Mutating a minibinder against a bacterial cupin domain-containing protein

Target sequence: MKTWAIALSALLITACSAPPVASPEPTQPEVCEPGASDPPDTAAATEAPPAFYPPPGSNEMLRQALSGAEGLEVIISDVVIPPNAEVPPHYHPGEEFVYIIEGSAIHVEEGQPERMVQAGDALVIAPEAEHAPRGGPEGARAIVFRVHVEGEPERIVVE

Starting binder: QSDAERRRKQERLIRILEALIRELEQILERNRGGGLAPEWRRAFERALAFFRRLLREQRRQQQ

Here is the predicted structure of the unmutated complex.
């Protein structure tokens, strides 16, 4: 507590109740603590990380040919499903390996009961298996390794 | 599904897992000096552990 106390140092009489709340006066950089009173540092906003968090959906991070597997490549994506958001049913010609990094999702695959998967869980989705994940209450972020067959569509939406 | 079809699918999965493991190992090695954000490195290491475990399970089922 430093510069803001400037106005208080002279008041002996009503010390306690005087405005600890420094007035808006010239006392500008009430540099405090939390210290951080450097004013408009929207510090709170920095904890909601939309800027360094990839946008909802599948965000391709890299794509590489699989050595020893001609005609195949792996597409590695950072996938974000917002809370309760539903992904339309779809399938793809290759395997998909999903590792949940954060949050939870409901795995929805044709012919199987729904089940919740959480951070630390992993899934394998077989080629051409129809699936439609849904974000859990806090949403989910996953790293997804999809084996792609060159010349085939990467994703086919079920109509 | 016949046994032959099931066996072919399993052999494919084994080849895919072997290739993925090699690729992940190379990615982690190329970025040993800190080229990956720590969150991504951790996720890749855990995925690698999962792939290795799944590969061992598939190979055991072949025997």
């Amino acid at each position: 507590m430093k510069t803001w106390a400037i106005a208080l140092s002279a008041l002996l009489i009503t010390a306690c109740s005087a405005p600890p709340v420094a007035s808006p006066e010239p006392t500008q950089p009430e540099v405090c603590e939390p210290g951080a009173s450097d004013p408009p540092d929207t510090a709170a906003a920095t904890e909601a990380p939309p800027a360094f968090y990839p946008p909802p959906g599948s965000n391709e991070m890299l794509r590489q040919a699989l050595s020893g597997a001609e005609g195949l490549e792996v597409i590695i994506s950072d996938v974000v499903i917002p809370p309760n958001a539903e992904v339309p049913p779809h399938y793809h010609p290759g395997e998909e390996f999903v590792y949940i990094i954060e949050g939870s999702a409901i795995h929805v695959e044709e012919g199987q009961p729904e089940r919740m998967v959480q951070a630390g869980d992993a899934l394998v989705i077989a080629p051409e298996a129809e699936h439609a994940p849904r974000g859990g209450p806090e949403g989910a972020r996953a790293i997804v390794f999809r084996v792609h067959v060159e010349g085939e569509p990467e994703r086919i939406v079920v109509e | 599904q016949s046994d032959a079809e099931r066996r072919r699918k399993q052999e494919r999965l084994i080849r895919i897992l072997e290739a993925l493991i090699r690729e992940l190992e190379q990615i982690l090695e190329r970025n040993r000096g800190g080229g990956l954000a720590p969150e991504w490195r951790r996720a890749f290491e855990r995925a690698l552990a999962f792939f290795r475990r799944l590969l061992r399970e598939q190979r055991r089922q072949q025997q």

All structures and binding effects here are computed predictions, not measurements, and may be mistaken.

1. Binder E39 forms a salt bridge with target R141 but lies near the like-charged E102, while binder W40 rests on target M61, D78 and I143. How does E39L+W40M compare with the starting design in predicted affinity? Prediction: It outperforms the start and becomes the running best. The binder shifts, L39 meets target I101, and M40 touches target M61, I101 and I143. Trading charge repulsion for nonpolar contact may help, though neither mutation is tested alone.

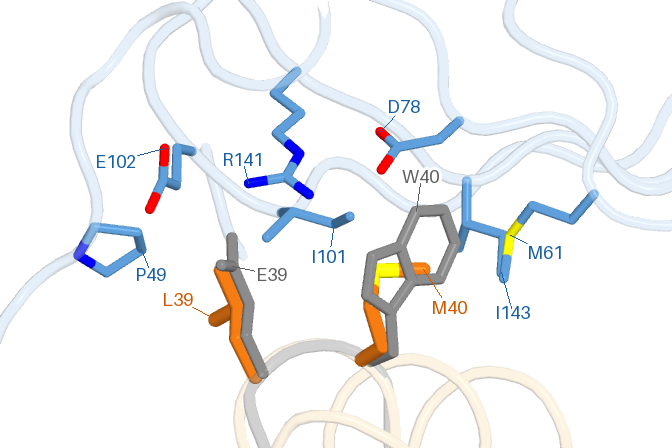
E39L+W40M, with old side chains in gray, new ones in orange, and target residues including M61, I101, E102 and I143 in blue. Here and below, any dashes link polar atoms that lie close in one sampled model; the text goes by what most predictions agree on, which may be fewer bonds.

2. Binder L39 touches target I101, and binder F44 sits against target M61, I76, I143 and F145. Is predicted binding better after L39W+F44I, or not? Prediction: No, it's worse. In a shifted pose, W39 reaches target D78 and I101, but I44 keeps only target F145. Isoleucine probably fills this hydrophobic patch less well than the ring does.

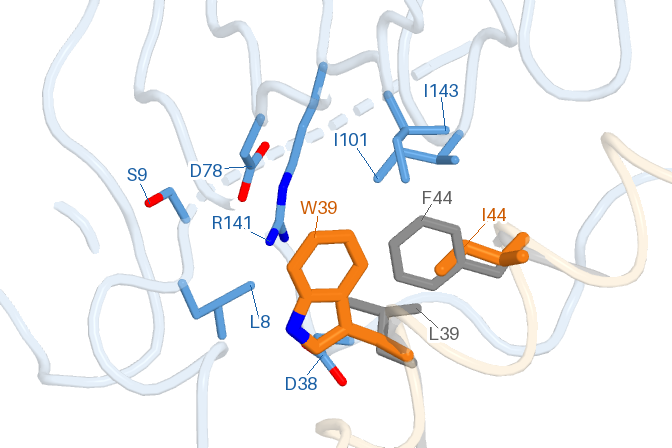
L39W+F44I, shown with target D78, I101, R141 and I143.

3. Binder L39 and F44 have those same partners, and binder Q61 makes no lasting target contact. Is L39E+F44L+Q61M expected to make a better binder? Prediction: No, a far worse one. E39 regains the salt bridge to target R141 in place of its nonpolar contact, L44 holds only target F145, and binder M61 stays free. Reduced hydrophobic packing is again a plausible cause.

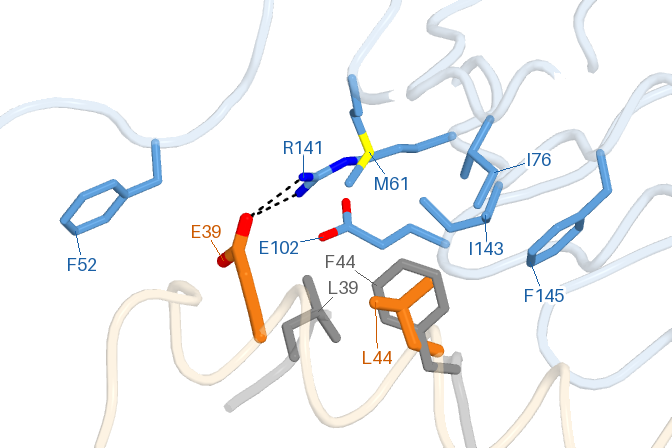
L39E and F44L among target M61, I76, R141, I143 and F145.

4. In the first helix, binder R15 grazes target G68, and binder I16 lies against target L72, F97 and V147. Does R15N+I16F leave modelled binding better or worse than the running best? Prediction: Much worse. N15 only brushes target G68 and A69, while F16 adds target L66 and V74. However, binder L20 loses target F97, and binder F50 loses target L123. The bulkier ring may gain its contacts at the expense of other side chains.

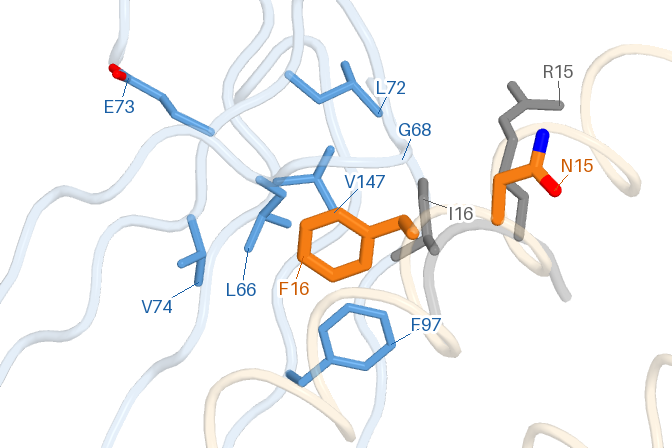
R15N+I16F beside target L66, G68, L72, V74, F97 and V147.

5. Binder A19 touches target L66, binder F44 covers target M61, I76, I143 and F145, and binder Q58 skims target I6. How does A19R+F44Y+Q58N compare with the running best in predicted affinity? Prediction: It falls far short. No reliable bound arrangement emerges, so contacts cannot explain the loss. A long charged side chain or an added hydroxyl could be hard to accommodate against these nonpolar surfaces.

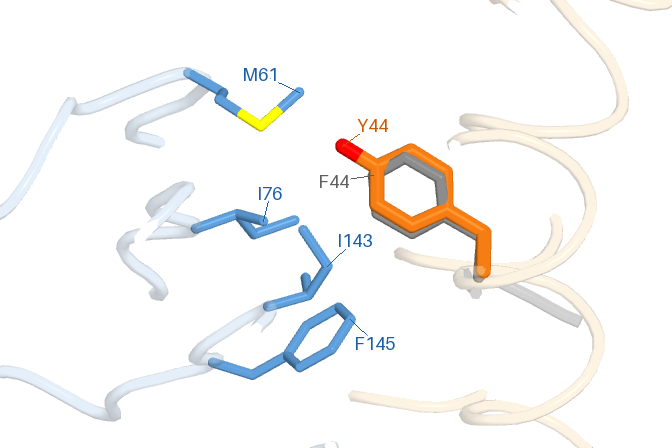
F44Y with target M61, I76, I143 and F145.

6. Binder E23, in the first helix, hydrogen-bonds to target Q64. Is computed binding better after E23I, or not? Prediction: Far better, yes, and this mutant becomes the running best. I23 now leans on target Q64 and the pose shifts, bringing binder I16 against target L66 and giving binder R22 a new hydrogen bond to target S67. This single mutation owns the gain. Isoleucine probably lets the helix settle against the target's strand and adjoining loop without the cost of partly burying a charge.

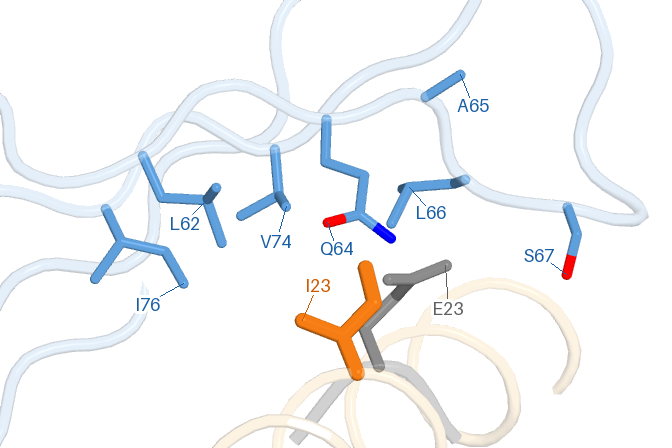
E23I near target L62, Q64, L66 and S67.

7. Binder R12 forms a salt bridge with target E95, and binder M40 contacts target M61 and I143. Should R12P+M40E be expected to make a better binder? Prediction: No, a much worse one. The mutant cannot be placed on the target with confidence. Either mutation could be responsible, since proline cannot make the salt bridge and tends to break helices, while glutamate puts charge at a largely nonpolar site.

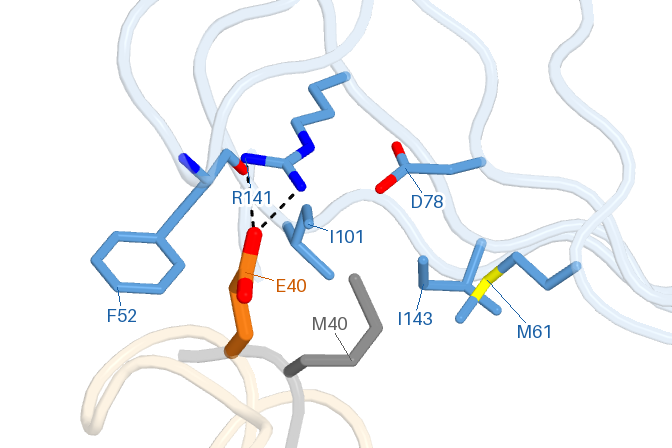
M40E with target M61, D78, R141 and I143.

8. Binder L39 lies against target I101 and E102, next to binder M40 on target M61 and I143. Does L39E+M40E leave predicted binding better or worse than the running best? Prediction: Far worse. E40 pairs with target R141 but sits near target D78, and E39 approaches target E102. The pose shifts, parting binder F50 from target L123 and binder L54 from target F97. Repulsion between acids and lost packing likely outweigh the salt bridge.

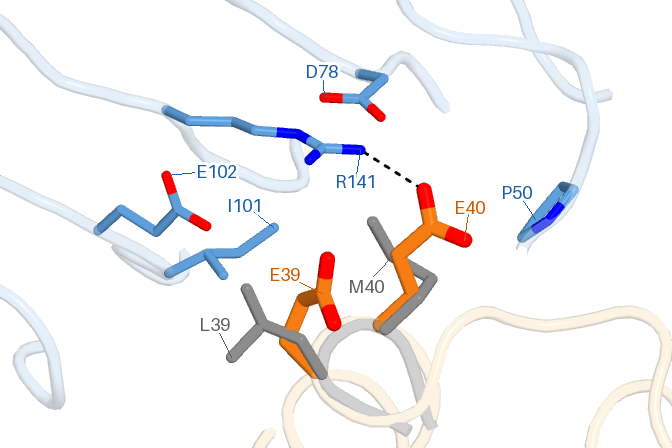
L39E+M40E beside target D78, I101, E102 and R141.

9. Binder A43, in the second helix, touches target Y99 and I101. How does A43S compare with the running best in modelled affinity? Prediction: It matches closely and is not carried forward. S43 contacts target Y99 and I143. Serine seems small enough to fit, with no evident benefit from its hydroxyl.

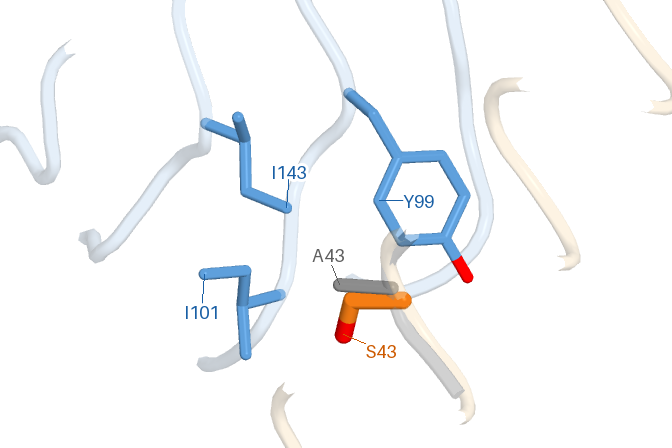
A43S among target Y99, I101 and I143.

10. Binder L13 rests on target F97, and binder M40 on target M61 and I143. Is predicted binding better after L13V+M40Y, or not? Prediction: No, it's worse. Y40 adds contact with target F52 and a hydrogen bond to target D78, but V13 loses target F97 and merely grazes E95. Binder L39, A43 and F50 also give up some packing. Valine may be too short, and tyrosine may disturb the surrounding fit.

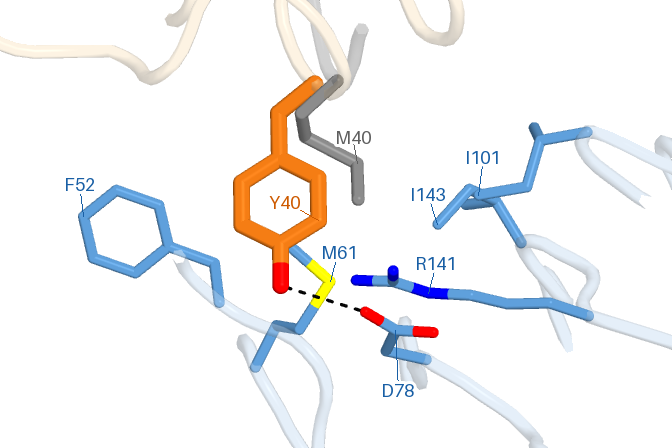
M40Y with target F52, M61, D78 and I143.

11. Binder A43 touches target Y99 and I101, binder F44 meets target M61 and F145, and binder R46 lies along target Y99. Is A43L+F44Y+R46Y predicted to make a better binder? Prediction: No, a far worse one. There is no dependable model of the complex to interpret. Crowding along this helix face is possible, but no single mutation can be blamed.

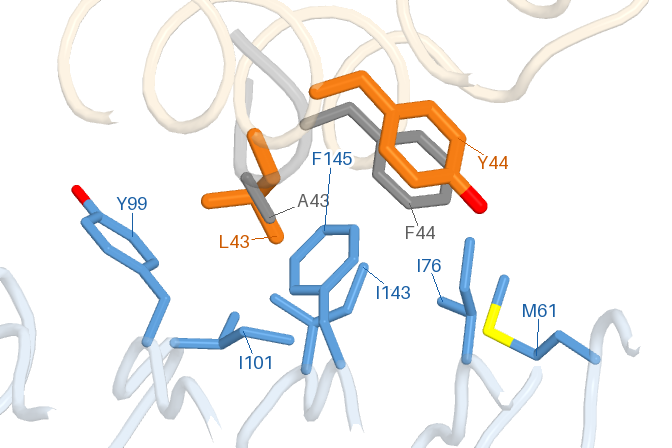
A43L and F44Y with target M61, Y99, I101 and F145.

12. Binder A43 sits on target Y99 and I101, while binder F50 spans target A122, L123 and V124. Does A43I+F50I leave computed binding better or worse than the running best? Prediction: Much worse. I43 adds target I143, but I50 reaches only target Y99 and A122. The binder moves, so its L39 leaves target I101 and E102 and its I16 leaves target L66. Losing the broad ring probably hurts, and the branched I43 may wedge the helix away.

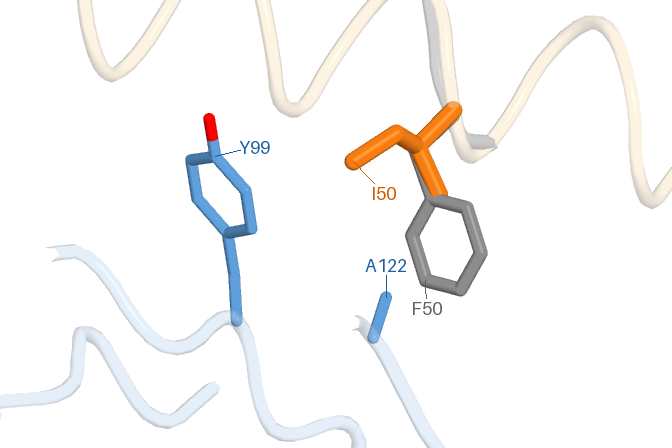
F50I beside target Y99 and A122.

13. Binder L13 contacts target F97, binder A47 touches target F145, and binder F50 covers target A122, L123 and V124. How does L13M+A47I+F50W compare with the running best in predicted affinity? Prediction: It outperforms the running best and replaces it. All three positions keep their partners, while I47 adds target Y99 and I143 and W50 adds target F97 and V98. Binder I16 loses target L66 and binder A43 loses target I101, but fuller coverage of the target's strands likely compensates. Each mutation's share is unknown.

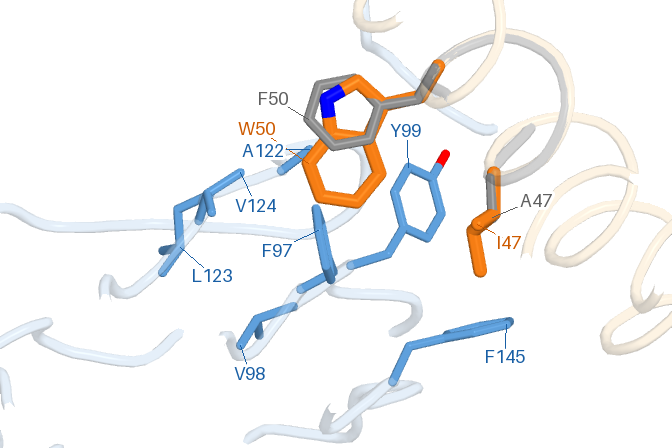
A47I and F50W with target F97, V98, Y99, V124 and F145.

14. Binder R12 pairs with target E95, binder M13 rests on target F97, and binder A43 touches target Y99. Is modelled binding better after R12N+M13N+A43Y, or not? Prediction: No, it's far worse. How this mutant would sit is uncertain. The asparagines presumably sacrifice the salt bridge and nonpolar packing, and tyrosine may be awkward at position 43.

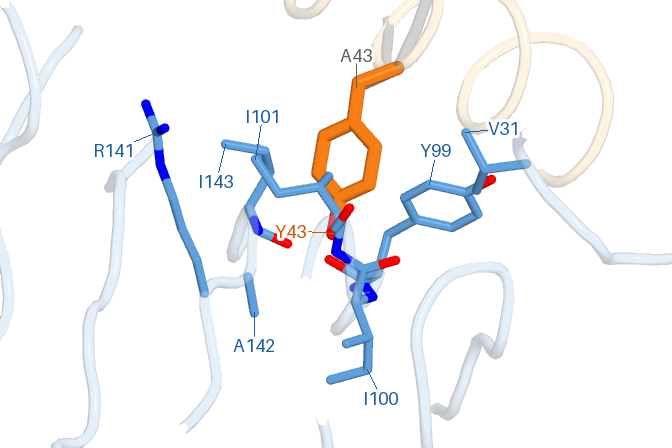
A43Y with target Y99, I101, R141 and I143.

15. Binder L20 touches target V74 and F97, binder W50 covers target F97, V98 and A122 through V124, and binder F51 meets target F97 and F145. Is L20M+W50K+F51I expected to make a better binder? Prediction: No, a much worse one. M20 contacts target F97 and F145, but K50 reaches only target Y99 and A122, and I51 hardly meets target F97. Binder R22 also loses a hydrogen bond to target S67, and binder L54 leaves target F97. Removing both aromatic side chains probably hollows out the interface.

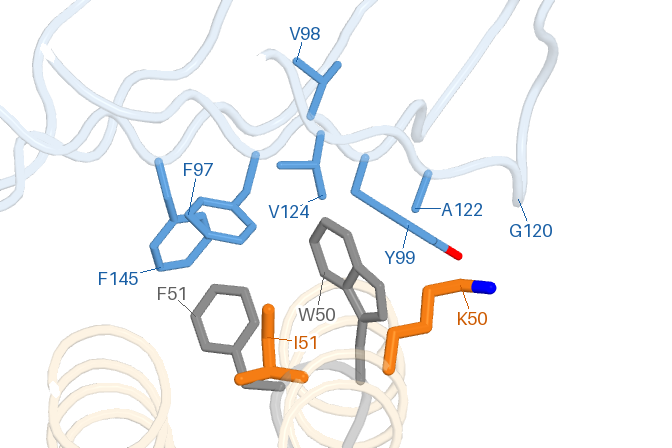
W50K and F51I among target F97, Y99, A122, V124 and F145.

16. Binder L20 lies against target V74 and F97, while binder A43 and R46 both touch target Y99. Does L20E+A43R+R46I leave predicted binding better or worse than the running best? Prediction: Neither; it looks about equal, and the running best stays. E20 contacts target F97 and F145, and I46 keeps target Y99. R43 lies on target I101 and forms a salt bridge with E102, though near the target's like-charged R141. That bridge might offset a cost of placing glutamate among aromatic rings, but the effects cannot be separated.

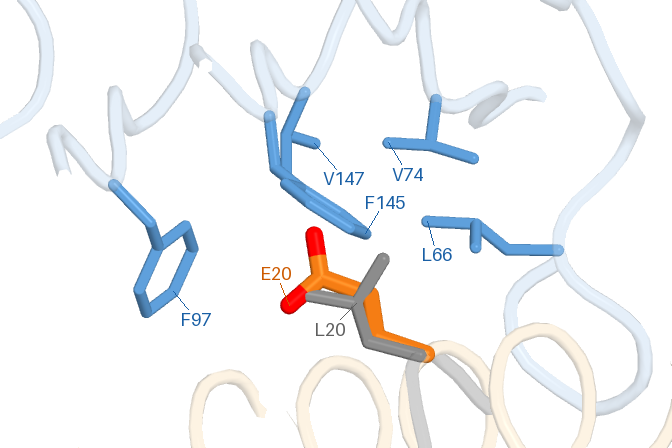
L20E with target L66, V74, F97, F145 and V147.

The best design overall is mutant 13, which carries L13M+E23I+E39L+W40M+A47I+F50W and is predicted to bind far better than the start, with a confidently modelled interface.

Final binder: QSDAERRRKQERMIRILEALIRILEQILERNRGGGLAPLMRRAFERILAWFRRLLREQRRQQQ

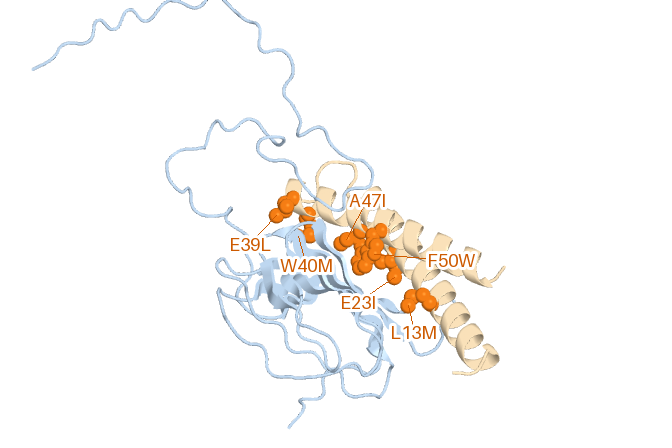
The final complex, with the target pale blue, the binder pale orange, and side chains that differ from the start as orange spheres.

What does this target want from a binder? The predictions favor broad hydrophobic coverage of its strands around F97, Y99, I143 and F145. On the binder's first helix, that means nonpolar M13, I16, L17, L20 and L24, flanked by R12 pairing with target E95 and R22 hydrogen-bonding to target S67. Isoleucine in place of glutamate at binder position 23 is the only gain traced to a single mutation. On the second helix, they favor nonpolar L39, M40 and I47 together with aromatic F44, W50 and F51.

They disfavor paired acids at binder positions 39 and 40, replacing the rings at 44, 50 or 51 with nonaromatic side chains, tyrosine at 44, phenylalanine at 16, and shorter residues at 12 and 13, although all of this comes from combined mutations. Binder position 43 accepts alanine or serine, whereas leucine, isoleucine and tyrosine appear there only in mutants predicted to bind far worse. Arginine at 43 and glutamate at 20 are tolerated together alongside R46I, but bring no predicted gain.